# Design review: a minibinder against a response regulator receiver domain

A phenylalanine on one of the target's helices sits at the centre of this site, surrounded by side chains from four strands of the binder. The target is a response regulator receiver domain-containing protein from Pseudomonadota, and the binder has 86 residues.

Target sequence: MIHPVYLVDDDEAVCKALALLLSTVGITATGFGDPQAFLAEVPKLSPGCLILDIRMPAISGLKLQERLTAQGIDWPTIVISGHGDIEACRRAFRNGAVDFLSKPVDEQDLIDAIQRGQEVLARTLDRRPNRRKRWRCSPR

Starting binder: MSRGFRMRTTLFFREILGHDVEIRIAIIVEDEDDPDAIYFVLARIRPIGGEARRWRTIYEELPDVRSLEEAERAAERYVRRILRLQ

In silico complex, binder last:
């Protein structure tokens, strides 16, 4: 099962280009050019894989990750940045990112990152019910 | 100036000392075949059968490791040490 993919980047051309790219491999991605609009929509969205630009004028991708965590949103996150320095990678990882890609984004790297995010999400959703794991691992 | 660092992560699960453990290892490289990759660990830990909100998160840089296999073993050792101190 392929879970939703959400793109948050204030550059609308990037959102459109990435969504088009992903559609060619059967991935439907919903783009948000405004991170505040995304935050307002999150309660209505199904769990999915999140693709964030780390540097946006209204709110940084790192601050966005913090806000999502405060709402209990633990979705696998792929961070994209035009500044791929080591400190940005470290901060993204510390905030829970599962992948970090430098712009310009290589198409195969993005697809691979999303596939890893899909696997993480599936395993996280499967592991949420601790009682279910006990029942499955210890049949009576 | 700013080089294009790339991060890859790998995720695995363990049961360690009565706890569910989710270990994520970040591998940060400047070039695809960089022999000097940097490794970080983010571990989430909770007692088996515990509430989902009881995840305890631990972050550690692993400067002395040279491979993913070595990083996995170091991460497991680190988690065991943390759990024994409880």
């Amino acid at each position: 099962m392929i879970h939703p993919v959400y793109l948050v980047d204030d550059d609308e051309a990037v959102c459109k280009a990435l969504a088009l790219l992903l559609s060619t491999v059967g991935i439907t991605a919903t783009g948000f050019g405004d991170p505040q609009a995304f935050l307002a929509e999150v309660p209505k969205l199904s769990p999915g894989c999140l693709i964030l630009d780390i540097r946006m004028p209204a709110i940084s991708g790192l601050k966005l990750q913090e806000r999502l965590t405060a709402q209990g949103i633990d979705w696998p996150t792929i961070v994209i940045s035009g500044h791929g320095d080591i400190e940005a990678c470290r901060r993204a990882f510390r905030n829970g990112a599962v992948d970090f890609l430098s712009k310009p984004v290589d198409e195969q790297d993005l697809i691979d990152a999303i596939q890893r995010g899909q696997e993480v999400l599936a395993r996280t959703l499967d592991r949420r019910p601790n009682r279910r794991k006990r029942w499955r691992c210890s049949p009576r | 100036m700013s080089r294009g660092f790339r991060m890859r992560t790998t995720l695995f699960f363990r049961e360690i000392l009565g706890h569910d453990v989710e270990i994520r290892i970040a591998i940060i490289v400047e070039d695809e075949d960089d022999p000097d990759a940097i490794y970080f660990v983010l571990a989430r830990i909770r007692p088996i059968g515990g509430e989902a909100r009881r995840w305890r998160t631990i972050y550690e840089e692993l400067p002395d490791v040279r491979s993913l296999e070595e990083a996995e073993r170091a991460a497991e050792r680190y988690v065991r040490r943390i759990l024994r101190l409880q």

All structures and binding outcomes here are computed, not measured.

The central residue is target F93, which meets binder M7, T9, R24, A26, F40, L42 and Y59. Nearby, binder F5, I28 and I38 cover target I86. Each step mutates the working design, meaning the best binder so far.

Step 1. F5→L changes a loop residue lying against target G84, D85 and I86, and A26→G changes a strand 2 contact with target F93. Predicted binding goes down against the working design. No reliable complex emerges. Glycine may loosen the strand and leave a gap beside F93, but the two mutations are not separated.

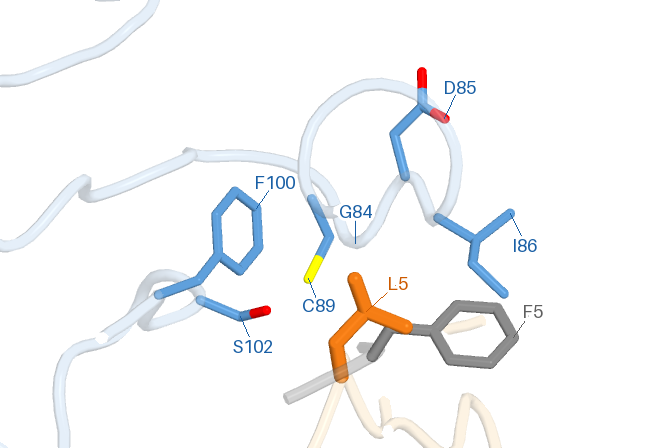
Binder F5→L near target G84, D85 and I86, with the old side chain gray, the new one orange and target residues blue. These views use one predicted model apiece and draw its polar contacts as dashes; the discussion ignores those that don't recur across predictions.

Step 2. R8→Q alters a strand 1 residue that grazes target D99, and G50→F alters a loop residue whose backbone hydrogen-bonds to target N130. Predicted affinity stands below that of the working design. The binder's placement becomes uncertain, perhaps because the loop needs a backbone shape that glycine adopts more easily.

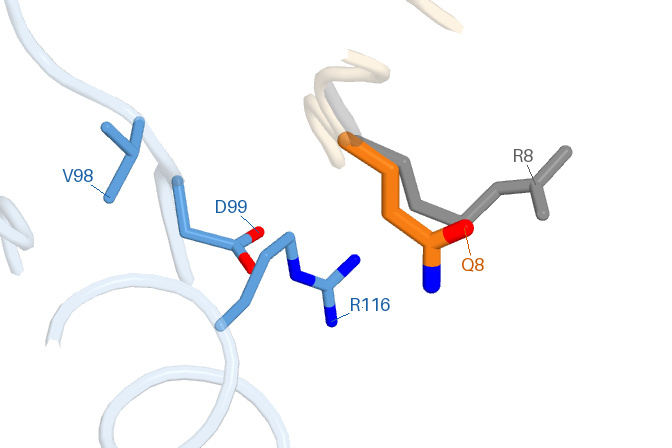
Binder R8→Q beside target V98, D99 and R116.

Step 3. E15→I replaces a strand 1 glutamate salt-bridged to target K133, while W55→F changes a loop residue with no lasting target contact. The pair strengthens the predicted association, and both mutations enter the working design. Neither new side chain holds a target contact. Elsewhere, binder M7 reaches target C89 and binder R24 hydrogen-bonds to the backbone of target G96, while binder F5 loses its bond to target S102. The benefit may be indirect, since isoleucine generally suits a strand.

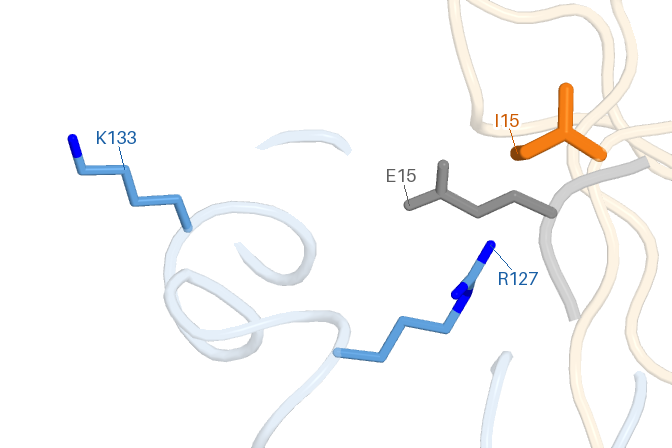
Binder E15→I with target R127 and K133.

Step 4. F13→D and I15→D put two acids on strand 1, where F13 rests against target R123 and R127 and I15 has no regular partner. The variant is predicted to bind worse than the working design. The binder shifts, neither aspartate finds a stable partner, and binder M7 leaves target C89. Aspartate probably cannot replace a broad ring lying along the arginines, despite its complementary charge.

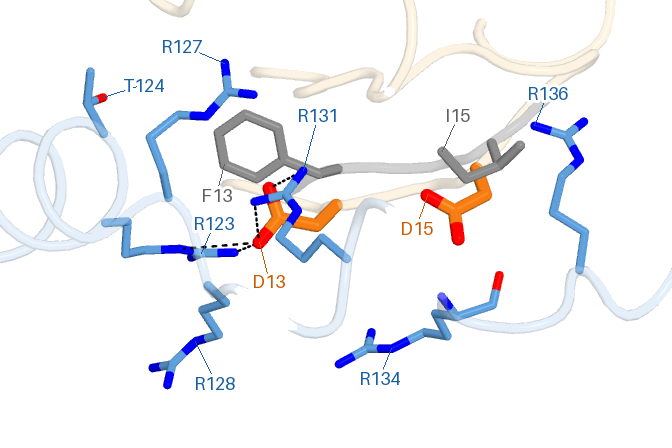
Binder F13→D and I15→D with target residues including R123, R127 and R131.

Step 5. R8→V removes a positive charge close to target R116, and R46→Q changes a strand 3 residue that now has no consistent target contact. The computed effect is unfavorable. The binder moves, with V8 just brushing target D99 and Q46 just brushing target R127. Removing a like-charge pair might be expected to help, and these contacts do not explain the loss.

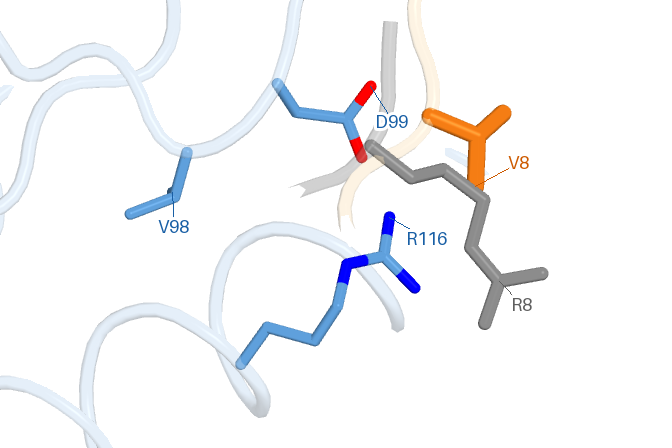
Binder R8→V beside target V98, D99 and R116.

Step 6. F40→Y adds a hydroxyl to a strand 3 ring touching target R90 and F93, and E61→Q neutralizes the strand 4 salt-bridge partner of that arginine. The result is a predicted loss of affinity. Y40 keeps both contacts, but Q61 disengages and binder I28 loses target I86. Either the missing charge pair or the added hydroxyl could be responsible.

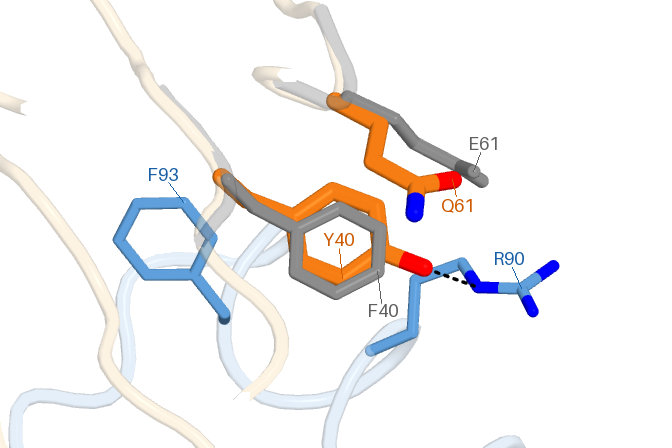
Binder F40→Y and E61→Q with target R90 and F93.

Step 7. F5→E changes the loop contact with target D85 and I86, and F40→H changes the ring against target R90 and F93. Predicted binding is roughly flat, so the working design stays. E5 has no settled contact, H40 keeps only F93, and the salt bridges to target D109 and R90 disappear. In the shifted complex, binder I28 reaches target F93, and binder R46 and F55 engage target D74, which may offset those losses.

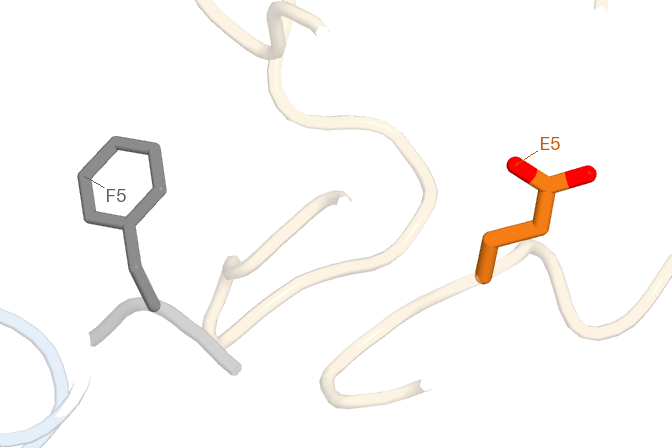
Binder F5→E, with the old binder laid onto the new pose.

Step 8. F13→M alone replaces the ring lying on target R123 and R127. Predicted affinity falls far below that of the working design, and the variant has no dependable binding position. Taken with step 4, this suggests that the arginines favor a flat aromatic face, which offers stacking and cation–π interactions that a flexible nonpolar chain cannot.

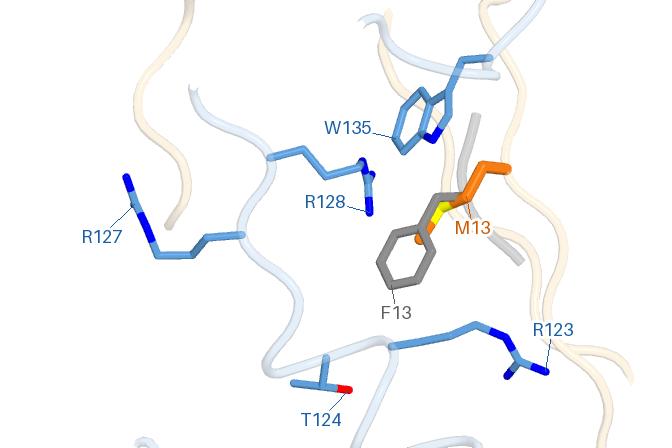
Binder F13→M near target R123, T124 and R127.

Step 9. A26→M enlarges a side chain facing target F93, and Y59→F removes the hydroxyl from a strand 4 ring touching target F93 and R94. Together they greatly weaken the modelled association. No trustworthy complex remains to inspect. Methionine may crowd the space F93 occupies, though the lost hydroxyl could contribute.

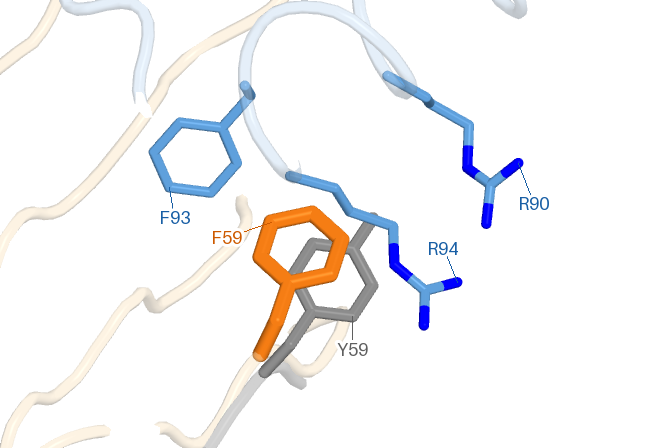
Binder Y59→F with target R90, F93 and R94, the variant laid onto the earlier design's pose.

Step 10. M7→E changes the strand 1 residue nestled among target C89, F93, A97, D99 and F100. This variant is expected to bind far worse than the working design. Its placement is unresolved. The likely cost is burying a carboxylate in a mostly nonpolar pocket, next to an acidic target residue.

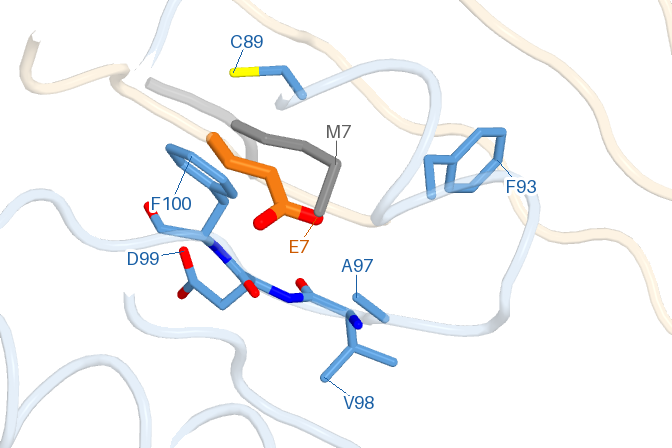
Binder M7→E among target C89, F93, A97 and F100, the variant laid onto the earlier design's pose.

Step 11. R24→K keeps the charge of a strand 2 residue that lies against target F93 and hydrogen-bonds to the backbone of target G96. The prediction is strongly unfavorable, with no well-defined complex. Charge alone appears insufficient, as lysine lacks the flat guanidinium group that can rest on a ring while donating hydrogen bonds.

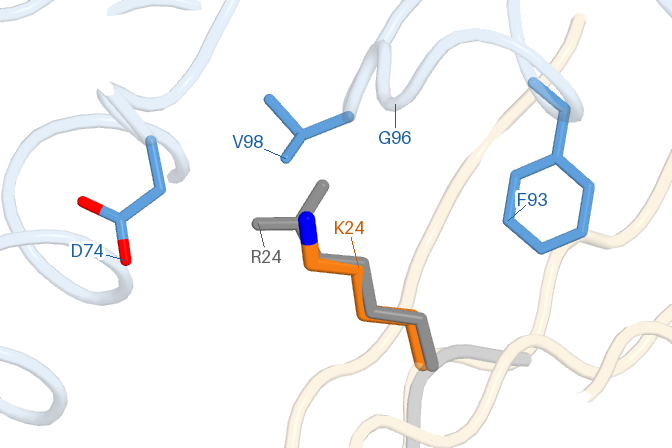
Binder R24→K near target D74, F93 and G96.

Step 12. I28→V shortens a strand 2 contact with target I86 and C89, and E61→L replaces the acid paired with target R90. A large loss of affinity is predicted. The binder cannot be placed reliably. Leucine may leave R90 without a counter-charge at the interface, although this step does not isolate it.

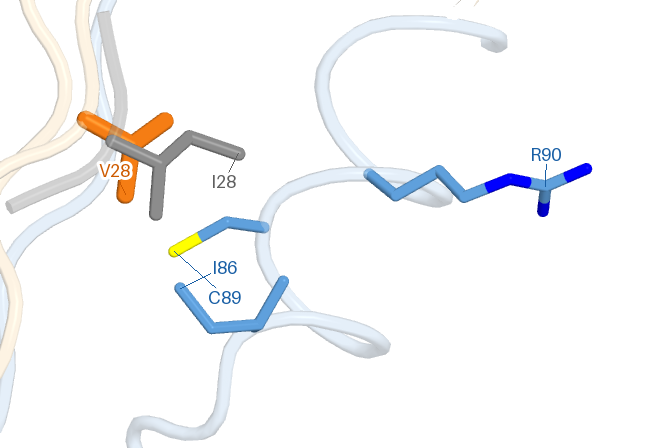
Binder I28→V beside target I86, C89 and R90.

Step 13. M7→R changes the residue in the pocket by target F93 and F100, and E61→R reverses the charge facing target R90. Predicted binding drops sharply, and no convincing arrangement is found. Both mutations are plausible causes, since one would bury a charge and the other would set arginine against arginine.

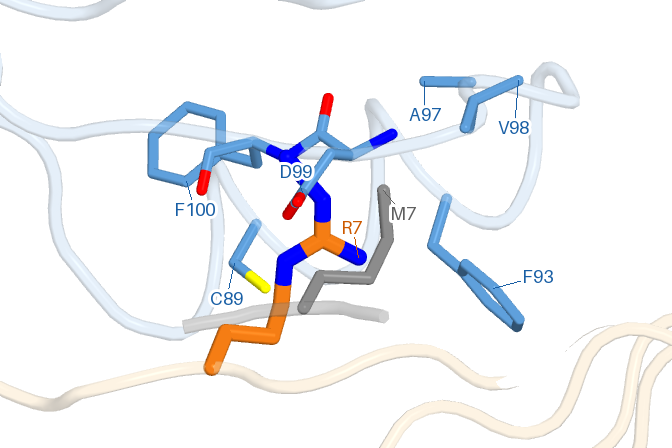
Binder M7→R among target C89, F93, A97 and F100.

Step 14. F5→L and I28→V together reduce two side chains around target I86, with F5 also touching target D85 and I28 touching target C89. Predicted affinity stands above that of the working design, and both are carried forward. L5 meets target G84, D85 and C89 and restores the backbone hydrogen bond to target S102, while V28 keeps I86. Binder F40 now reaches target I86, and binder Y59 rests on target R90. Smaller side chains may let the sheet settle closer. This also points to A26→G and E61→L as the likelier problems in steps 1 and 12.

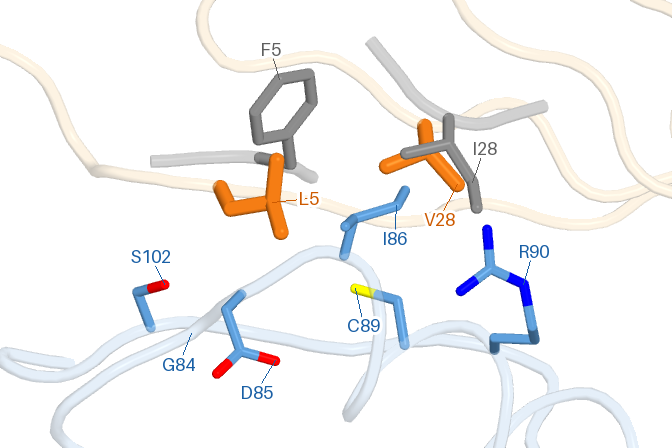
Binder F5→L and I28→V with target D85, I86, C89 and S102.

Step 15. T9→V swaps a hydroxyl for a methyl on strand 1, where threonine touches target F93 and V98 and hydrogen-bonds to the V98 backbone. The mutation strengthens the predicted association and joins the working design. V9 keeps both packing contacts and the bond between the backbones, giving up the side-chain hydrogen bond, while binder M7 loses contact with target D99. A nonpolar residue of the same shape probably suits these hydrophobic neighbors better.

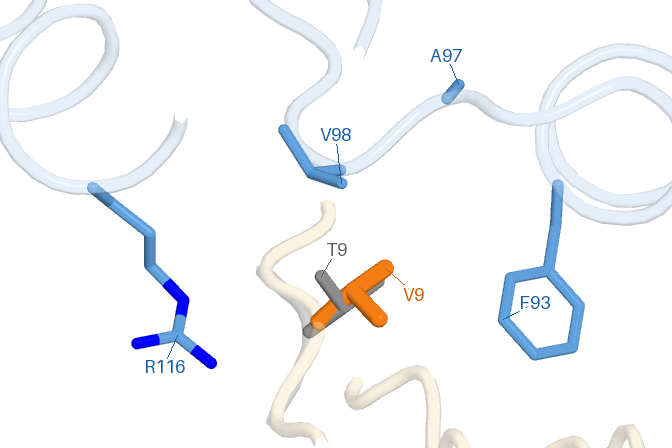
Binder T9→V beside target F93, A97 and V98.

Step 16. I15→E restores the original acid at a position without a stable target contact, and Y59→F alters a tyrosine that now hydrogen-bonds to target R90. The variant is predicted to bind worse than the working design. F59 still lies against target R90, F93 and R94 but lacks the hydrogen bond, and E15 does not recover its salt bridge. The lost bond, a less stable strand, or both may account for the decline.

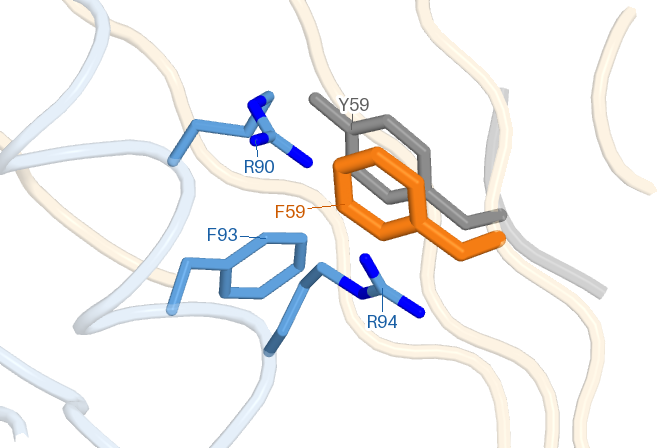
Binder Y59→F beside target R90, F93 and R94.

Step 17. F40→L replaces a ring that now spans target I86, C89, R90 and F93. The computed effect is unfavorable. L40 retains only R90 and F93, which suggests that leucine is too small to cover this face of the helix.

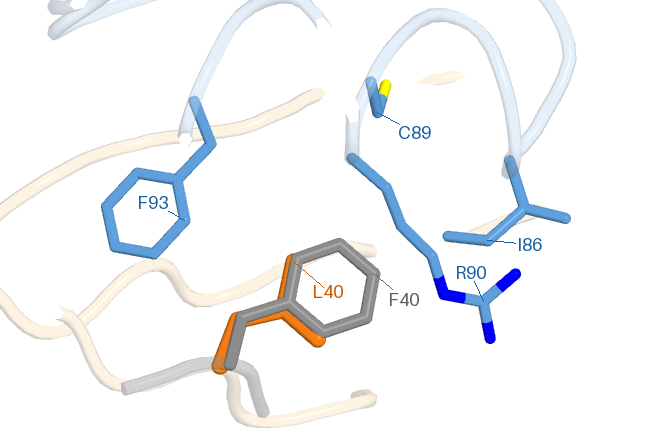
Binder F40→L with target I86, C89, R90 and F93.

The best design overall comes from step 15 and carries F5→L, T9→V, E15→I, I28→V and W55→F. It is predicted to bind far better than the start, and its interface is modelled with confidence.

Final binder: MSRGLRMRVTLFFRIILGHDVEIRIAIVVEDEDDPDAIYFVLARIRPIGGEARRFRTIYEELPDVRSLEEAERAAERYVRRILRLQ

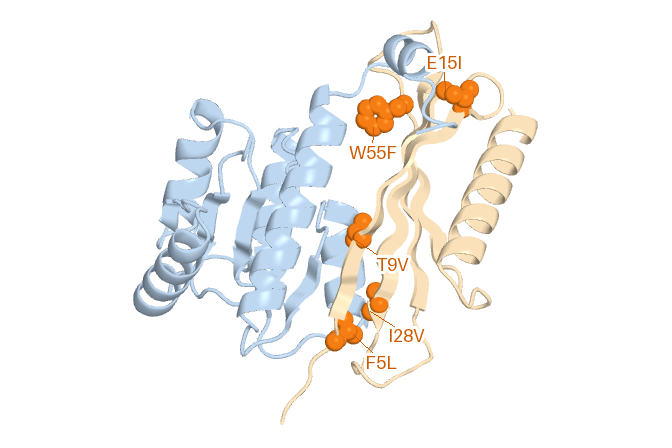
The whole final complex, with the target pale blue, the binder pale orange and side chains that differ from the start as orange spheres.

The predictions favor a largely nonpolar cradle for target F93, built from binder M7, V9, a small A26, F40 and L42, and bordered by R24 and Y59. Binder positions 7 and 9 also pair their backbones with target F100 and V98. Around target I86, they favor the moderately sized aliphatic pair of binder L5 and V28, alongside I38. At the rim, the favored design offers E61 and the Y59 hydroxyl to target R90, and an aromatic F13 to target R123 and R127. Its salt bridges from R6 to target D109 and from R44 to target D74 are untested by direct mutation.

The clearest binder changes to avoid, by these predictions, are a charge at 7, loss of the ring at 13, lysine at 24 and leucine at 40. Resizing A26, removing the Y59 hydroxyl and replacing the acid at 61 also look unfavorable, though that evidence comes only from paired mutations.